# A Minibinder for NADH Dehydrogenase

The target is NADH dehydrogenase from Dictyostelia.

Target sequence: MEPYSRAELIVSVDSIWSVCERTMYAFEKCKIDNGNDPQACLKYSVSVAGCTQKIMREITKTCKPELDKAVHCVEENNMRTLKCTKETEELFKCFKTNSFEKLVLLIIDLYKN

Starting binder sequence: SETPQELRERFIALAFRLIASGDLDEKIAIYRQMQEVTRASAGNPELAEKMQEIGDAAKIVLFSPEEAALLHN

In silico complex, binder last:
Amino acid sequence: MEPYSRAELIVSVDSIWSVCERTMYAFEKCKIDNGNDPQACLKYSVSVAGCTQKIMREITKTCKPELDKAVHCVEENNMRTLKCTKETEELFKCFKTNSFEKLVLLIIDLYKN
Amino acid sequence: SETPQELRERFIALAFRLIASGDLDEKIAIYRQMQEVTRASAGNPELAEKMQEIGDAAKIVLFSPEEAALLHN
Repeated sequence: MEPYSRAELIVSVDSIWSVCERTMYAFEKCKIDNGNDPQACLKYSVSVAGCTQKIMREITKTCKPELDKAVHCVEENNMRTLKCTKETEELFKCFKTNSFEKLVLLIIDLYKN
Repeated sequence: SETPQELRERFIALAFRLIASGDLDEKIAIYRQMQEVTRASAGNPELAEKMQEIGDAAKIVLFSPEEAALLHN
């Protein structure tokens, strides 16, 4: 079971999708191919959950203030992200910025090693 | 064959070229070459792990989700 609230997941969709799109597409294709048999596609649903958990862990670690602002906004607006586009865009921008900083730091570490 | 130092230097050069590239076909080709260097580094698992981490981060930062789908593993 995921430890993250519905609000946390909804505001993070762009970040999750940016990494997990292939896993999500594979799950959807499996459901189409197998008539929505829940047993037939279980491994794909586990993979989607695992990828989602990975991204939410990164967001919580590195973008907690932006996550909290977006969560508070959608909770005040009946879970409508379209009322909170500034907050969700800032969250996605934080996620991409931290991923770029991580890339740069990893290259520097390899160079110095 | 390439030494660990030569593999490291080639990988770093590819990573900088990838960051600088504005052409999708070129970016895909460079990313695949980075994967080849990572595989060639399998004899040095710590080096190969660092290269894999860089490749994973580059995929997130330097490709849109649609472009990343083209990278196939």

All structures and effects described here come from computation, and none has been measured in an experiment.

## The binder's fourth helix

The first mutant carries Glu67Gln, which neutralizes a binder residue that has no lasting contact with the target. Computed binding is essentially unchanged. Gln67 also stays free of the target, so this charge seems to matter little, and the starting design remains the parent sequence.

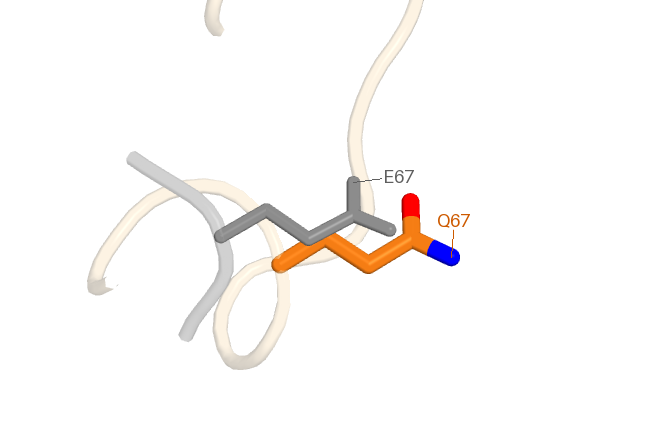
Glu67Gln is shown with the old side chain in gray and the new in orange; target residues, blue in other close-ups, are too distant to appear. Here and below, any dashes link polar atoms that lie close in one sampled model; the description keeps to bonds found in a majority of the models.

Ala69Asp adds a charge to the same helix, where the alanine makes no consistent contact. Computed binding holds level. Asp69 grazes the target's Trp17, apparently too lightly to contribute, and the substitution is not kept.

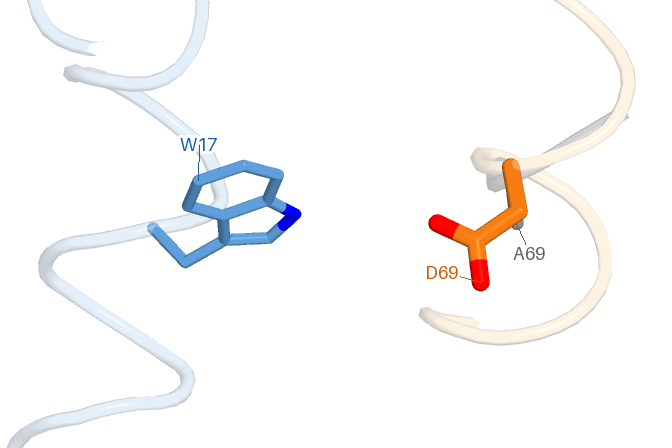
Ala69Asp is shown near target Trp17, with the old binder laid onto the new pose.

## The hydrophobic center

Ile54Met alters a residue of the binder's third helix that nestles against the target's Leu106, Ile107 and Leu110. Computed binding goes down sharply. The mutant cannot be placed reliably on the target, so its contacts are unknown; flexible methionine may fill this site less well than branched isoleucine.

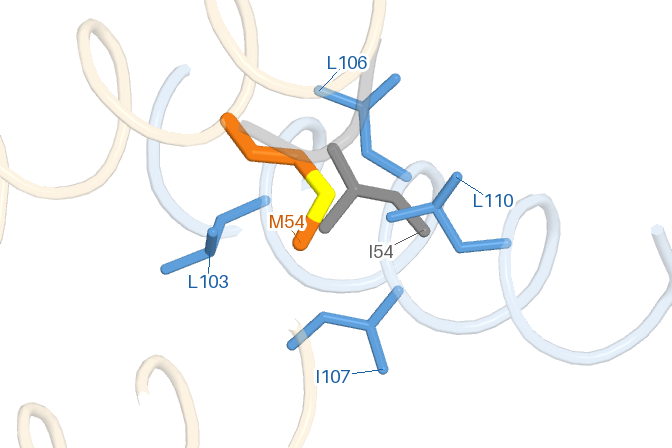
Ile54Met is shown with target Leu103, Leu106, Ile107 and Leu110.

Ile54Trp offers the same aliphatic patch a large aromatic ring. Again computed binding goes down steeply, and no dependable arrangement emerges. The indole is plausibly too bulky for the space between the helices.

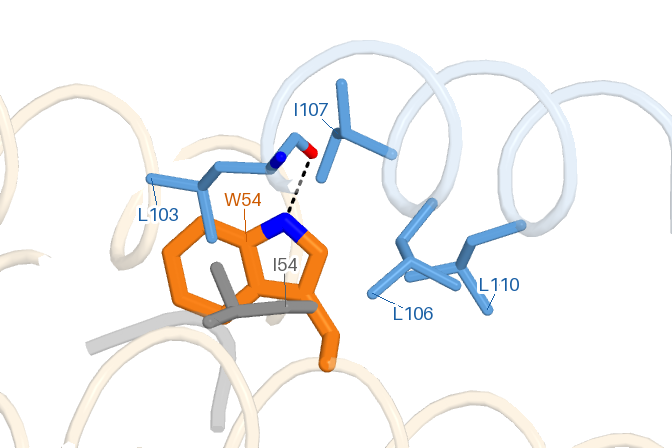
Ile54Trp is shown with target Leu103, Leu106, Ile107 and Leu110.

Ile54Glu puts a carboxylate in place of that isoleucine. Computed binding goes far down, leaving the geometry of the complex uncertain. Burying a charge among nonpolar side chains would probably cost hydration with nothing in return. The parent sequence keeps Ile54.

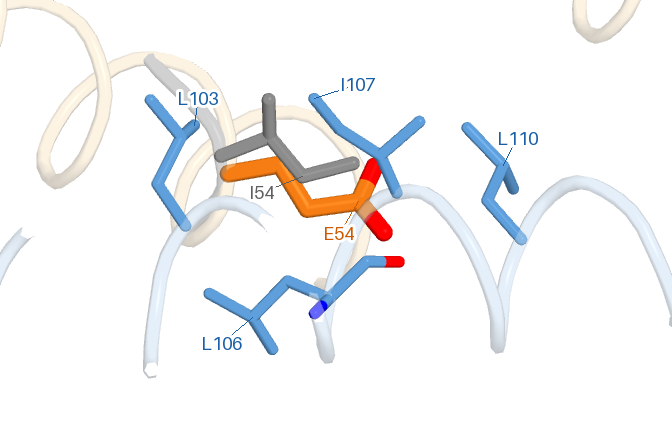
Ile54Glu, laid onto the parent's pose, is shown with target Leu103, Leu106, Ile107 and Leu110.

## The binder's first helix

Phe11Leu replaces a binder ring that rests on the target's Leu110. Computed binding stays about the same. Leu11 still meets Leu110, suggesting that aromaticity is dispensable here. Elsewhere, binder His72 reaches target Arg22, while binder Val61 and Leu62 lose target Leu103. Phe11 is retained.

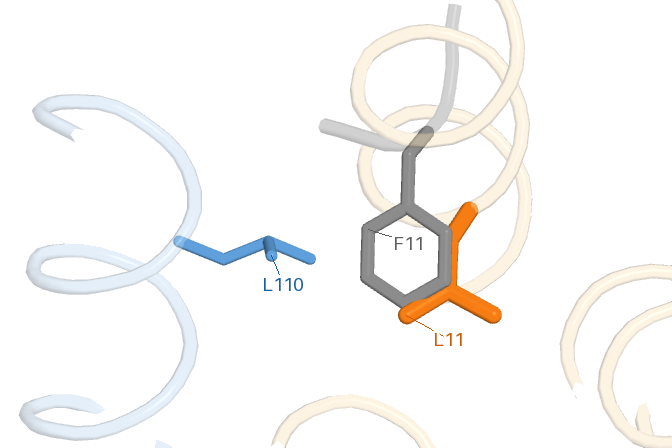
Phe11Leu is shown beside target Leu110.

Ile12Val shortens the neighboring binder residue, which touches target Leu110 and Tyr111. There is no appreciable change in computed binding. Valine preserves both contacts, so the lost methyl group seems unnecessary, and a salt bridge appears between binder Glu53 and target Lys102.

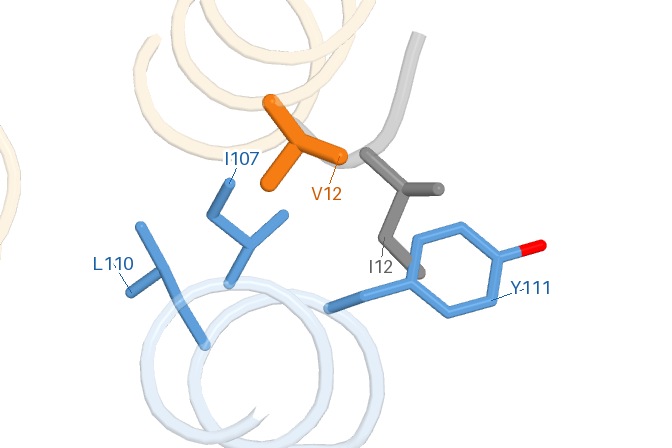
Ile12Val is shown with target Ile107, Leu110 and Tyr111.

Ile12Leu instead moves the branch point of that side chain. Computed binding is again steady. Leu12 keeps the same partners, although binder Ala15 parts from target Ile107 and binder Leu62 from target Leu103. The position appears to accept several aliphatic shapes, and neither replacement is carried forward.

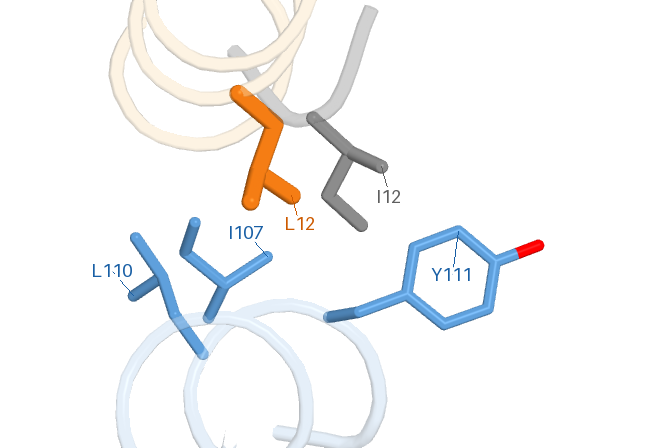
Ile12Leu is shown with target Ile107, Leu110 and Tyr111.

## The binder's C-terminal region

His72Thr changes a binder loop residue with no persistent partner in the parent sequence. Computed binding scarcely moves. Threonine finds no partner either, which probably explains the result, and His72 stays.

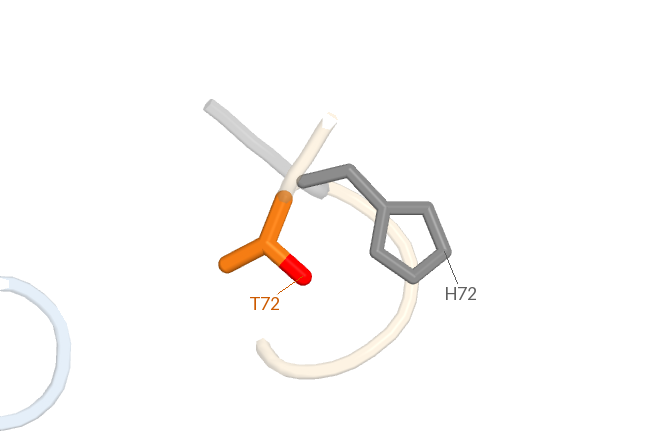
His72Thr is shown with the old binder laid onto the new pose and no target residue near enough to draw.

Pro65Glu replaces a proline in the binder's fourth helix that likewise lacks a stable contact. The mutant matches the parent sequence in computed binding. The glutamate does not engage the target, presumably remaining solvated, and is not adopted.

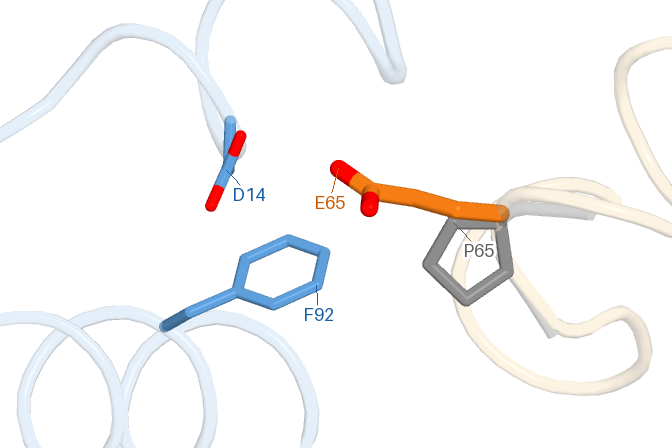
Pro65Glu is shown with target Asp14 and Phe92, with the old binder laid onto the new pose.

## Along the binder's third helix

Ile60Ala trims a binder side chain that lies against target Val19, Phe95 and Ser99. Computed binding is little affected. Those contacts give way to a backbone hydrogen bond with target Lys96, while binder Ile19 and Leu62 both reach target Phe100. The gains may offset the losses, and Ile60 stays.

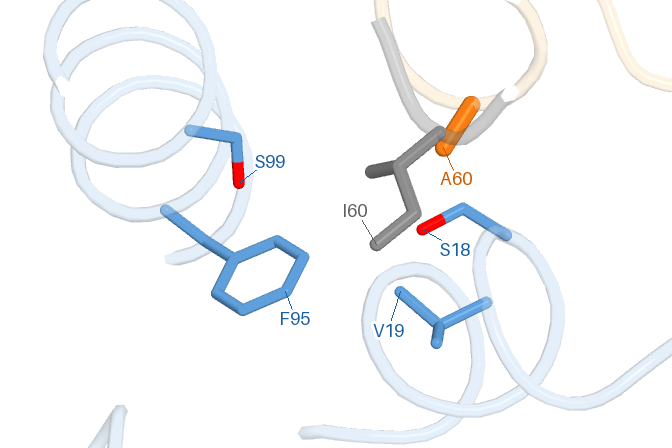
Ile60Ala is shown with target Ser18, Val19, Phe95 and Ser99.

Ile60Met presents a longer, more flexible chain to the same surface. Computed binding remains level. Methionine keeps the isoleucine's partners and adds target Ser18, and binder Leu62 meets target Phe100. The extra contacts bring no evident benefit, and the parent sequence stands.

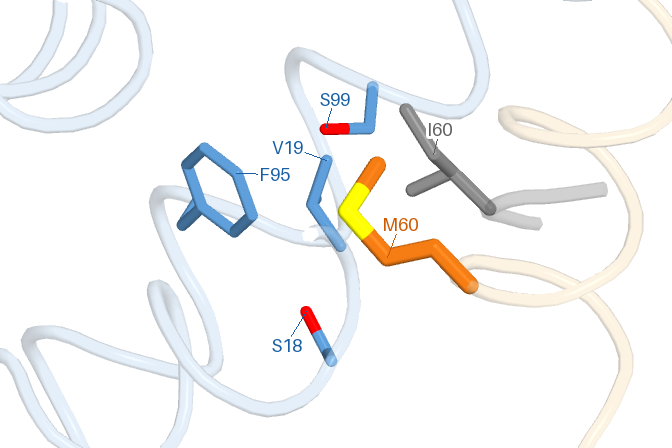
Ile60Met is shown with target Ser18, Val19, Phe95 and Ser99.

Ile54Leu exchanges the binder isoleucine facing target Leu106, Ile107 and Leu110 for its isomer. Computed binding goes down, though less than with the other replacements here. The modelled placement is too uncertain to assign contacts. Since leucine matches isoleucine in size and nonpolar character, the site probably discriminates by shape, and Ile54 is kept.

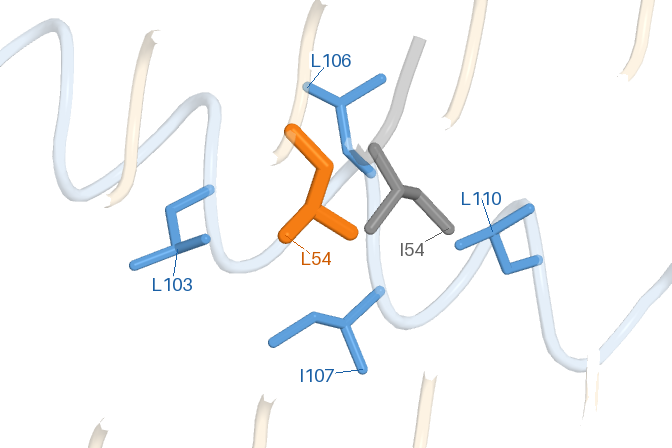
Ile54Leu is shown with target Leu103, Leu106, Ile107 and Leu110.

Ala57Tyr enlarges a binder residue whose methyl group touches only target Leu103. Computed binding goes up, and this mutant becomes the parent sequence. Tyr57 lies among target Val19, Ser99, Lys102, Leu103 and Leu106 and hydrogen-bonds to target Glu58. The ring likely fills space that alanine leaves empty, while presenting its hydroxyl to a polar partner. Binder Gln52 also gains contact with target Arg22, and binder Glu53 forms a salt bridge with target Lys54.

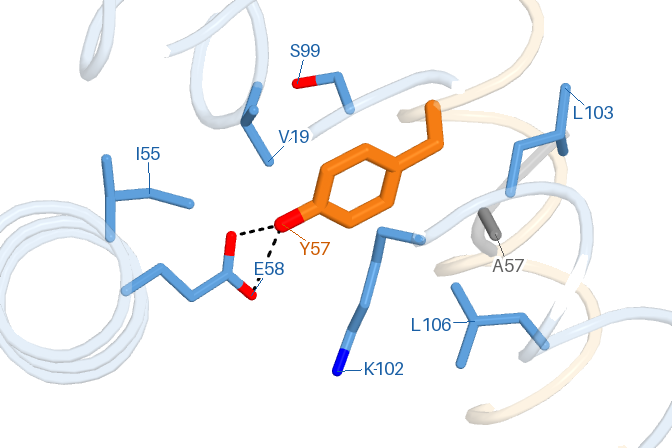
Ala57Tyr is shown with target Val19, Ile55, Glu58, Ser99, Lys102, Leu103 and Leu106.

## The target surface from Ser18 to Arg22

Lys59Phe, made alongside Tyr57, replaces a binder lysine that forms a salt bridge with target Glu21. Computed binding goes down. Phenylalanine only brushes target Ser18, a seemingly poor trade for the ion pair. Binder Tyr57 also loses target Val19 and its hydrogen bond to target Glu58, and binder Gln52 leaves target Arg22. Lys59 is retained.

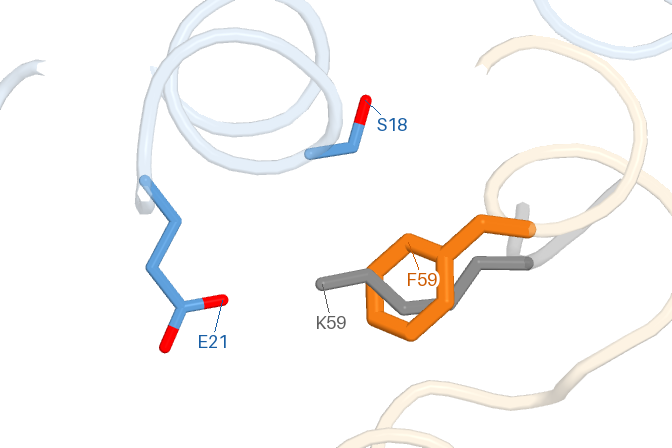
Lys59Phe is shown with target Ser18 and Glu21.

Ile60Val removes a methyl group from a binder residue that, in the present parent sequence, touches target Ser18, Val19 and Lys96. Computed binding goes up by a wide margin, and the substitution is carried forward. Val60 keeps Ser18 and Val19 but releases Lys96. Binder Asp56 gains a salt bridge with target Arg22, while binder Arg8 no longer rests against target Asn113. Valine may let the helix settle more favorably, although the contacts alone do not explain so large a gain. Alanine and methionine were tested without Tyr57, so their neutral results are not directly comparable.

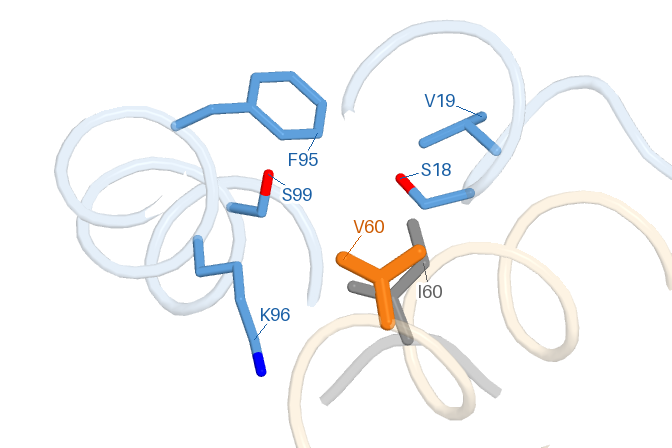
Ile60Val is shown with target Ser18, Val19, Phe95, Lys96 and Ser99.

Gln52Trp places an indole where the binder's glutamine leans on target Arg22. Computed binding goes up, and Trp52 joins the parent sequence. Arg22 remains its partner, and binder Arg8 settles back against target Asn113. The broad ring probably offers arginine a better surface, perhaps through a cation–π interaction.

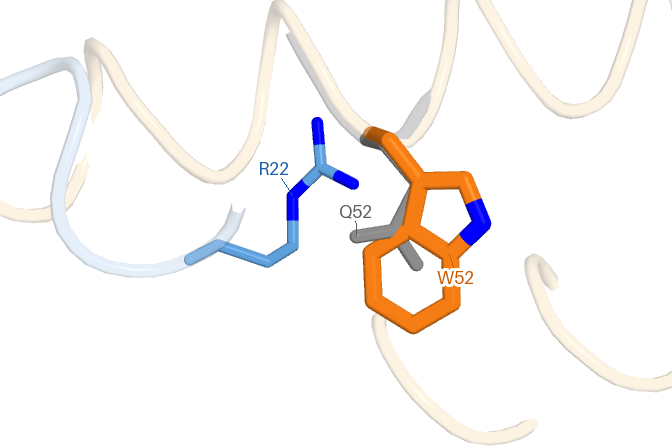
Gln52Trp is shown beside target Arg22.

## The interface as a whole

The best design combines Ala57Tyr, Ile60Val and Gln52Trp. Its computed binding is far above that of the starting design, and its interface is predicted with confidence.

Final binder sequence: SETPQELRERFIALAFRLIASGDLDEKIAIYRQMQEVTRASAGNPELAEKMWEIGDYAKVVLFSPEEAALLHN

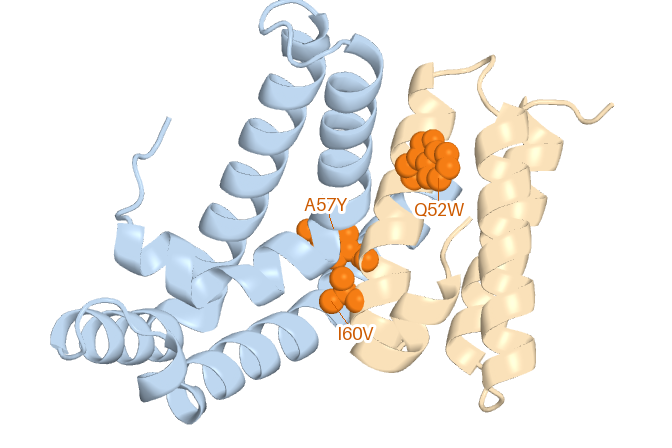
The final complex is shown with the target in pale blue, the binder in pale orange and the substituted side chains as orange spheres.

The predictions favor a binder that covers the target's hydrophobic stripe of Leu103, Leu106, Ile107 and Leu110 with closely fitting nonpolar side chains. Binder position 54 is the most demanding of those tested: it calls for isoleucine, and added bulk, flexibility, charge or even a shifted branch is best avoided. Binder positions 11 and 12 tolerate conservative hydrophobic exchanges, while the substitutions at 65, 67, 69 and 72 make little difference.

The predicted gains lie along the binder's third helix, where it meets the target surface around Val19 and Arg22. Favored here are a tyrosine at 57 that both fills space and hydrogen-bonds, a compact valine at 60 in its company, and a tryptophan at 52 against the arginine. Modelled salt bridges border these contacts, joining binder Lys50, Glu53, Asp56 and Lys59 to target Asp109, Lys54, Arg22 and Glu21, respectively. Of these binder residues only Lys59 is tested, and the predictions favor keeping its charge over exchanging it for a nonpolar ring.